Designing a minibinder against an ATP-grasp domain-containing protein

A phenylalanine on a helix, near a strand bearing two histidines, marks this site on an ATP-grasp domain-containing protein from Hyphomicrobiales. All structures and binding effects here are computed, not measured, and may be mistaken.

Target sequence: MAQSDFVRYSGGMTQDQDIPNNVKRAVEKVLRDRLGPAGFSGADIRADRDVDGDPILLVDVNYNFVDRPISSKITFGLPTEVRKALISLGESRFPQIRHHFNEQQKIAS

Starting binder: MIIEKNVSEEEVMSEIFKQIRKFKESDEDVKLILNAGDERYEILFKKEGEFIVLYLKDKDGIPFKQYISLN

Here is the predicted structure of the unmutated complex.
């Protein structure tokens, strides 16, 4: 069905489910800057809930296979950088970042 | 199980990934301690569903997790 180009109003309740464009862009920028050399192919960023029902940002990171070893430093500090970007935009939801590596992808030692 | 190693600063992340691959074949949780000069990194590895989950702390001591799937 067509996406509603005019906002359907639900009095702010949907704001907890939506991801503002600036938040999405900020997360994507951090991911691209850190993971580009590792074969970053894209991320799915969704509003979700943790086991207690609290809102989170669920971030599934996908990688293309790179026909060479990729840097072992790709994930270190990433959750901290994402969190800092979110806090700077007033976004209080925690990012849950899940990395989907190809099993055959080599990592430089 | 607790694994403690001295590594160079440039080897920290490669050692973490090496241990991730070994942990895929393990049946017990692992605590990895890496001493790199003046820095000490402590990572707890657990299996949660299809993911290997690394329990870490940032430089302010705030806990966070990374989820890794090897396909």
């Amino acid at each position: 069905m067509a996406q509603s180009d005019f906002v359907r109003y639900s009095g702010g309740m949907t704001q907890d489910q939506d991801i503002p464009n600036n938040v999405k862009r900020a997360v994507e920028k951090v991911l691209r800057d850190r993971l580009g050399p590792a074969g970053f192919s894209g991320a799915d960023i969704r509003a979700d809930r943790d086991v207690d029902g609290d809102p989170i940002l669920l971030v599934d990171v996908n990688y293309n296979f790179v026909d060479r070893p990729i840097s072992s430093k790709i994930t270190f500090g990433l959750p901290t950088e994402v969190r800092k970007a979110l806090i700077s935009l007033g976004e209080s939801r925690f990012p849950q970042i899940r990395h989907h590596f190809n099993e055959q992808q080599k990592i430089a030692s | 199980m607790i694994i403690e190693k001295n590594v160079s600063e440039e080897e920290v992340m490669s050692e973490i990934f090496k241990q991730i691959r070994k942990f895929k074949e393990s049946d017990e949780d692992v605590k990895l301690i890496l001493n790199a000069g003046d820095e000490r990194y402590e990572i707890l590895f657990k299996k949660e569903g299809e993911f290997i989950v690394l329990y870490l702390k940032d430089k302010d001591g705030i806990p966070f997790k990374q989820y890794i799937s090897l396909n």

At the start, the binder's fifth strand forms backbone hydrogen bonds with target His99 and Phe101, while its first helix rests against target Ser72, Phe101 and Ile107. Each round changes the baseline, the best binder so far. Residues belong to the binder unless marked as the target's.

1. Q: With isoleucine in place of Phe17 and proline in place of Ile68, does predicted affinity rise, fall or hold? A: It falls, and the baseline stays. Both original residues, on the first helix and fifth strand respectively, pack against target Phe101, but the variant has no reliable placement. Proline lacks a backbone NH and may distort the pairing strand.

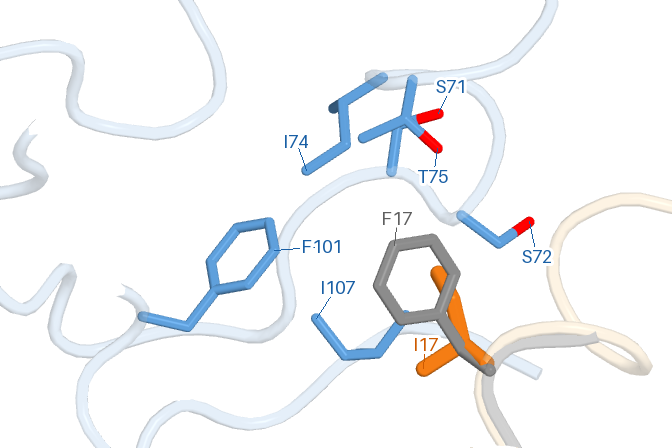
Isoleucine in place of Phe17, overlaid on the earlier pose near target Phe101 and Ile107, with the old side chain gray, the new orange and target residues blue. These views use one predicted model apiece and draw its polar contacts as dashes; the text goes by what most predictions agree on, which may be fewer bonds.

2. Q: Is predicted binding stronger or weaker with serine in place of Ala36 and isoleucine in place of Gln66? A: Much stronger, and both changes enter the baseline. Position 36, on the second strand, makes no lasting contact either way. On the fifth strand, Gln66's hydrogen bond to target Thr75 gives way to isoleucine packing against target Thr75 and Phe76. The binder shifts, adding contacts from Val12 and Met13 but losing Arg21's hydrogen bonds. Covering a hydrophobic patch plausibly helps, though neither change is tested alone.

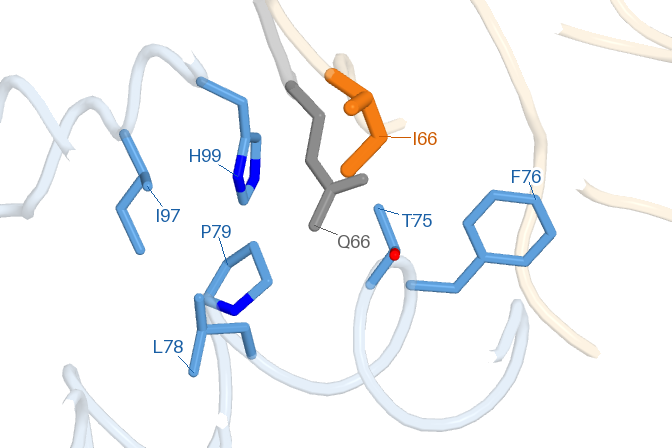
Isoleucine in place of Gln66, near target Thr75 and Phe76.

3. Q: How does modelled binding shift, if at all, with arginine in place of Ser14 and aspartate in place of Ile68? A: Sharply downward, so neither is kept. Helical Ser14 only grazes target Pro69, whereas Ile68 lies against target Phe101. No dependable pose emerges, perhaps because a carboxylate suits that aromatic surface poorly.

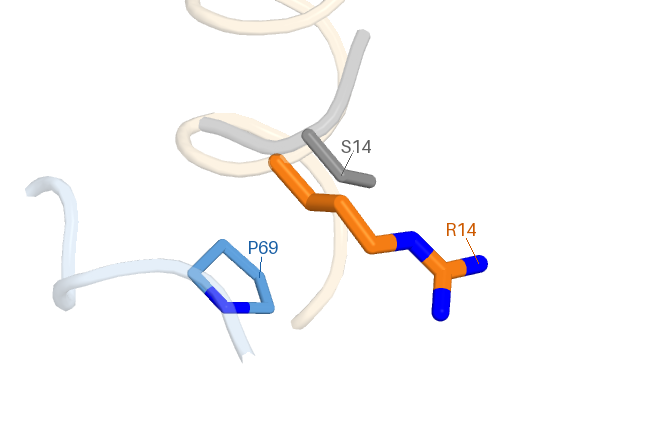
Arginine in place of Ser14, overlaid on the earlier pose near target Pro69.

4. Q: With glutamine in place of Met13 and histidine in place of Ser69, is the variant predicted to outperform the baseline? A: No, it does far worse and is dropped. From the first helix, Met13 spans target Ile70, Ser71, Ser72, Thr75 and Phe76; polar glutamine reaches only target Ser72 and Lys73. His69 preserves the strand's backbone bonds and adds contact with target His100, so losing methionine's coverage seems the likelier cause.

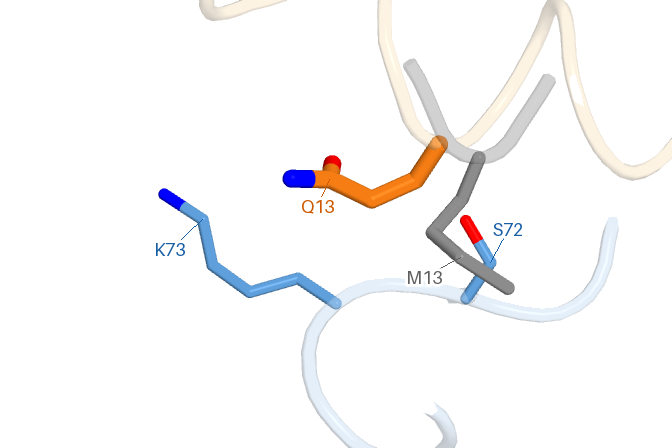
Glutamine in place of Met13, near target Ser72 and Lys73, with the old binder overlaid on the new pose.

5. Q: Do tyrosine in place of Phe17 and phenylalanine in place of Asn71 make a better, worse or equivalent predicted binder? A: Roughly equivalent, so the baseline stands. Position 17 moves from target Phe101 to target Pro69, and terminal residue 71 loses its backbone bond to target Phe101. The binder shifts, bringing Asp58 against target Phe76, Pro79 and Thr80, which may offset the losses.

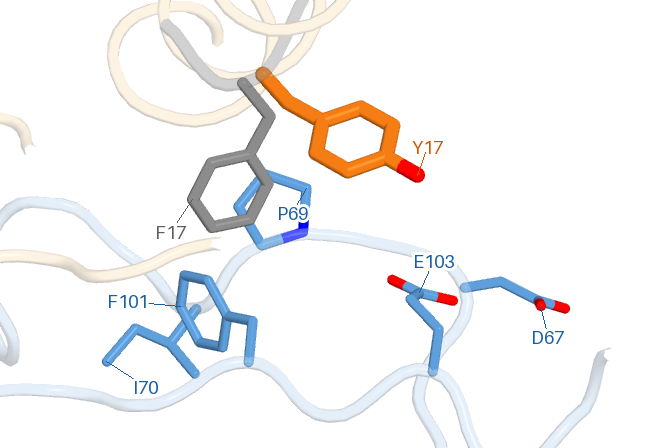
Tyrosine in place of Phe17, near target Pro69 and Phe101.

6. Q: With leucine in place of Arg21 and lysine in place of Glu50, does predicted binding match, exceed or fall short of the baseline's? A: It falls far short, and both are discarded. Helical Arg21 forms a salt bridge with target Glu103, which leucine cannot do, and loop residue Glu50 brushes target His100. The variant's position is uncertain, and either change could be responsible.

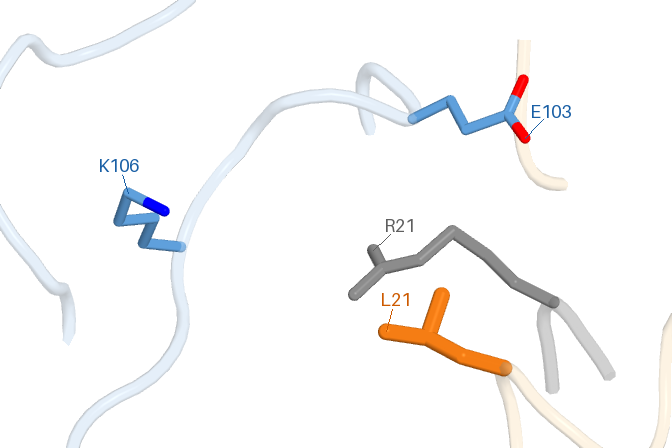
Leucine in place of Arg21, near target Glu103 and Lys106.

7. Q: Do valine in place of Ser14 and valine in place of Asn71 enhance, reduce or preserve predicted affinity? A: They roughly preserve it, and the baseline stays. Val14 packs against target Pro69, which serine only skims. Val71 keeps the bond to target Phe101, which uses the backbone and needs no asparagine side chain.

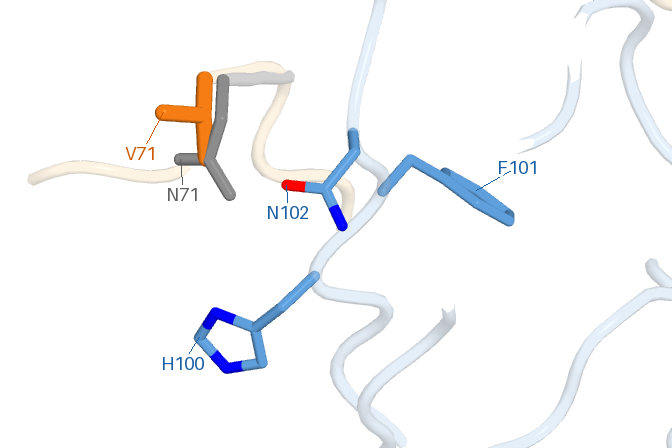
Valine in place of Asn71, near target His100, Phe101 and Asn102.

8. Q: Is modelled binding stronger or weaker with threonine in place of Met13 and methionine in place of Leu56? A: Much weaker, so neither is adopted. Position 56, on the fourth strand, still touches target Phe76. In a shifted pose, short Thr13 keeps target Ile70 and Ser71 but loses target Ser72, Thr75 and Phe76. As in round 4, methionine's long nonpolar reach appears to matter.

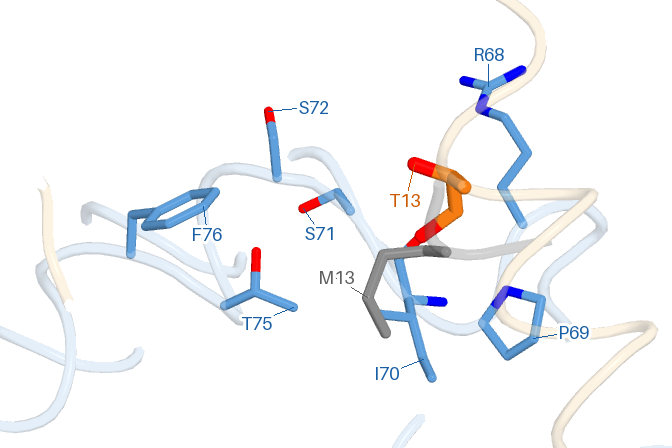
Threonine in place of Met13, near target Ile70, Ser71 and Phe76.

9. Q: Which way does predicted binding move with tyrosine in place of Arg21 and proline in place of Glu50? A: Steeply downward, leaving the baseline as it is. No trustworthy arrangement is found. Tyrosine cannot replace arginine's charge beside target Glu103, and proline may constrain the loop near target His100; the effects cannot be separated.

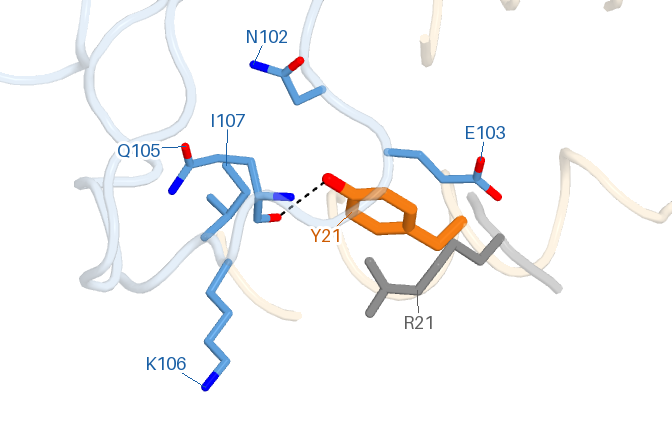
Tyrosine in place of Arg21, near target Glu103 and Lys106.

10. Q: With lysine in place of Val12 and tyrosine in place of Ile68, is the variant expected to beat the baseline? A: No, it trails badly and is set aside. Helical Val12 packs against target Ser72 and Ile68 against target Phe101, and the larger replacements yield no credible pose. Proline, aspartate and tyrosine at 68 all accompany losses, suggesting a need for a compact aliphatic strand residue, though each comes with another change.

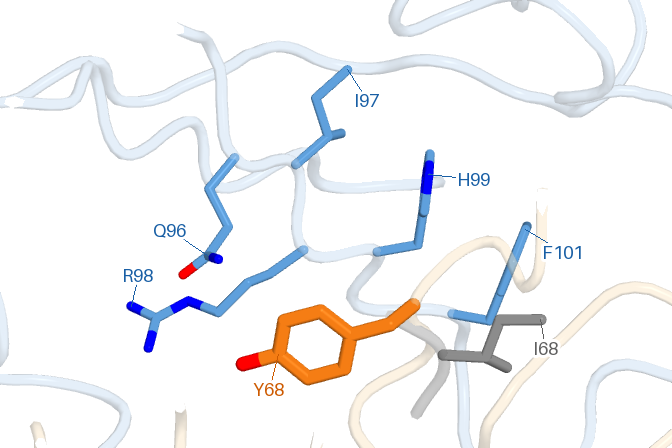
Tyrosine in place of Ile68, near target His99 and Phe101.

11. Q: Is the predicted binder better, worse or equivalent with phenylalanine in place of Glu9 and tryptophan in place of Tyr41? A: Far worse, so both are dropped. Helical Glu9's hydrogen bond to target Ser72 is traded for packing against target Lys73. On the third strand, Trp41 still meets target Phe76, but Met13 no longer does, hinting at crowding by the larger ring.

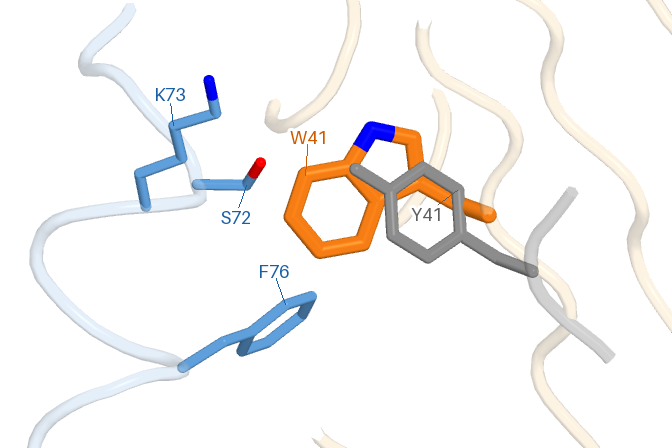
Tryptophan in place of Tyr41, near target Phe76.

12. Q: With isoleucine in place of Pro63 and asparagine in place of Ser69, does expected binding equal, surpass or trail the baseline's? A: It trails by far, and neither is kept. On the fifth strand, Pro63 has no persistent target contact, while Ser69 bonds to target His99 and Phe101 through its backbone. The variant cannot be placed reliably, and these contacts do not explain why.

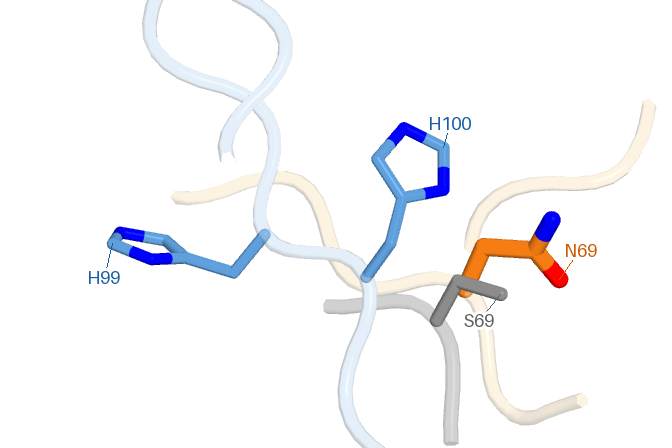
Asparagine in place of Ser69, near target His99 and His100.

13. Q: Do glutamate in place of Phe51 and leucine in place of Ile66 raise, lower or maintain predicted affinity? A: They lower it, and the baseline holds. On the fourth strand, Phe51's packing against target Arg98 and His100 becomes a salt bridge to that arginine. Leu66 still touches target Thr75 and Phe76. The charge pair may not repay the lost packing, or leucine may suit a strand less than β-branched isoleucine does.

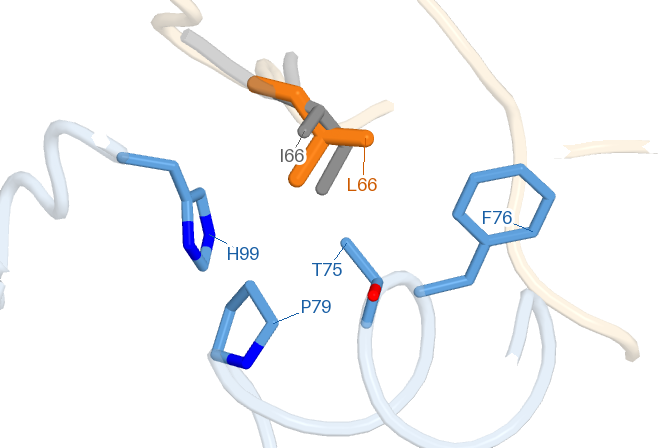
Leucine in place of Ile66, near target Thr75 and Phe76.

14. Q: Is predicted binding stronger or weaker with leucine in place of Phe17 and asparagine in place of Glu48? A: Neither; it is about equal, and the baseline remains. Leu17 keeps target Phe101 and adds target Ile107, so a ring seems unnecessary here. Position 48, on the third strand, has no stable contact before or after.

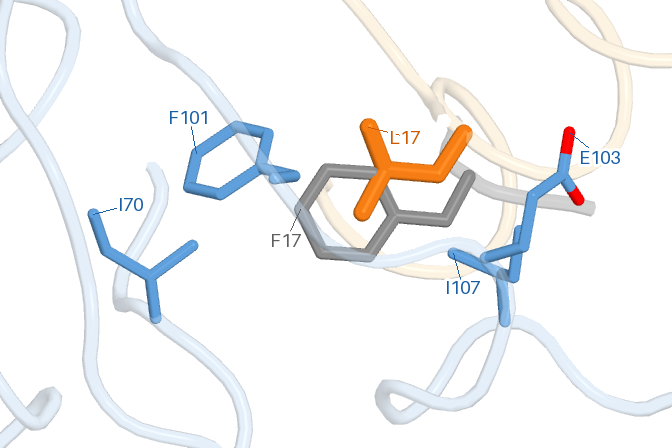
Leucine in place of Phe17, near target Phe101 and Ile107.

15. Q: How does computed binding shift, if at all, with arginine in place of Glu9 and valine in place of Ile16? A: Downward, so neither is carried forward. Arg9 loses glutamate's hydrogen bond to target Ser72. Further along the helix, the shorter Val16 hardly reaches target Phe76, against which isoleucine packs. Both losses may contribute.

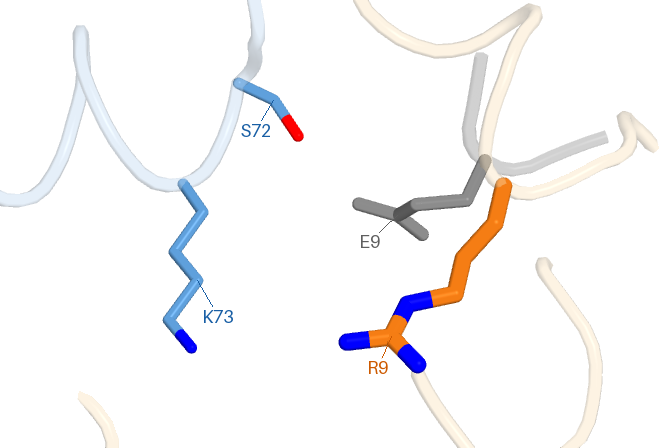
Arginine in place of Glu9, near target Ser72 and Lys73.

16. Q: With aspartate in place of Glu48 and threonine in place of Glu50, is the variant predicted to outperform the baseline? A: Yes, and it becomes the baseline. Neither new residue holds a target contact, and Glu50's faint touch on target His100 disappears, so the effect is probably indirect. The binder shifts: Asp58 meets target Phe76 and Pro79, and Ile66 now faces target His99 and Phe101. Arg21's salt bridge and Phe51's packing are lost, so neither appears essential.

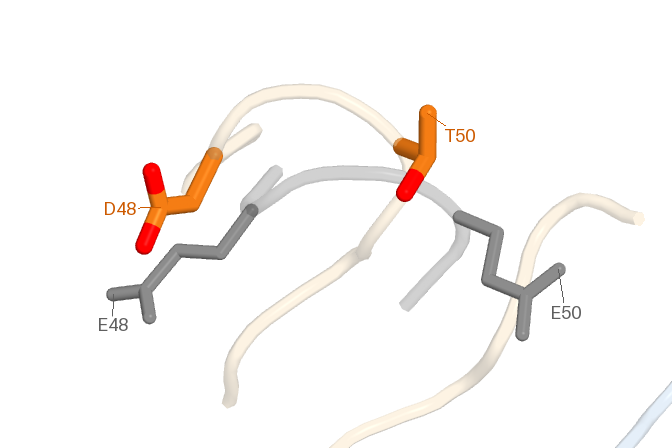
Threonine in place of Glu50 and aspartate in place of Glu48, with the old binder overlaid on the new pose and no target residue close enough to draw.

17. Q: Do asparagine in place of Asp60 and leucine in place of Ile66 give a better, worse or equivalent modelled binder? A: Worse, so both are discarded. Loop residue Asp60 hydrogen-bonds to target Thr80, a contact asparagine loses. Leu66 leaves target His99 and Phe101 for target Phe76 as the binder moves. Leucine here again accompanies a decline, though never alone.

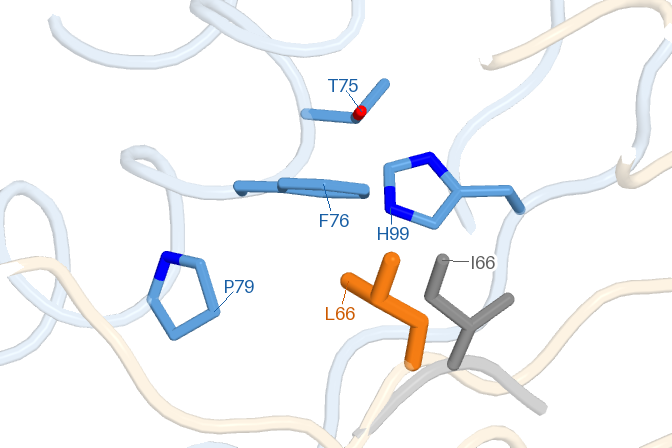
Leucine in place of Ile66, near target Phe76 and His99, with the old binder overlaid on the new pose.

18. Q: With phenylalanine in place of Tyr41 and threonine in place of Asp60, does predicted binding match, exceed or fall short of the baseline's? A: It roughly matches, and the baseline stays. Phe41 still packs against target Phe76, and Thr60 keeps the hydrogen bond to target Thr80. Neither tyrosine's hydroxyl nor aspartate's charge seems required.

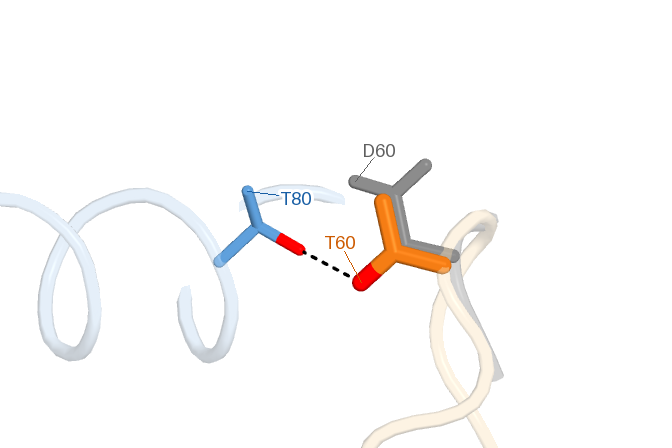
Threonine in place of Asp60, near target Thr80.

The best design comes from round 16 and carries Ser36, Asp48, Thr50 and Ile66. It is predicted to bind far better than the start, with a confidently modelled interface.

Final binder: MIIEKNVSEEEVMSEIFKQIRKFKESDEDVKLILNSGDERYEILFKKDGTFIVLYLKDKDGIPFKIYISLN

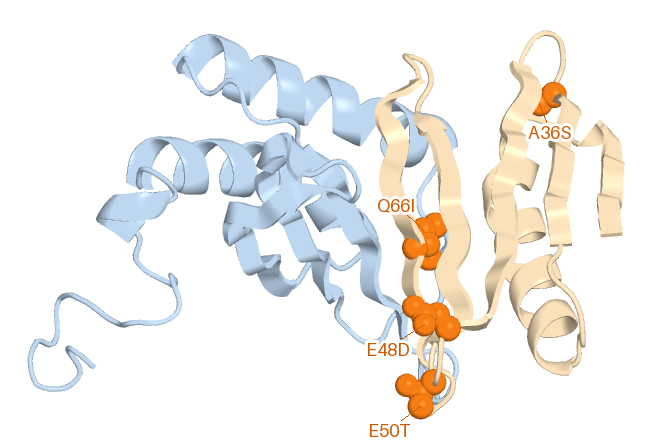
The final complex, with the target pale blue, the binder pale orange and side chains that differ from the start as orange spheres.

The predictions favor a binder that pairs a strand with the target's and surrounds target Phe76 with nonpolar side chains. Binder Lys65, Tyr67 and Ser69 supply backbone bonds along target Ile97, His99 and Phe101. Met13, Ile16, Leu56, Phe64 and a tyrosine or phenylalanine at 41 cover target Phe76. Target Phe101 is best met by isoleucine at binder positions 66 and 68, with a hydrophobic residue at 17. At the edges, the models favor hydrogen-bonding side chains: Glu9 for target Ser72, and aspartate or threonine at 60 for target Thr80.

Because changes come in pairs, the cautions are inferences. The predictions argue against polar replacements for Met13, a shorter residue at 16, tryptophan at 41, leucine at 66, and proline, charge or a bulky ring at 68.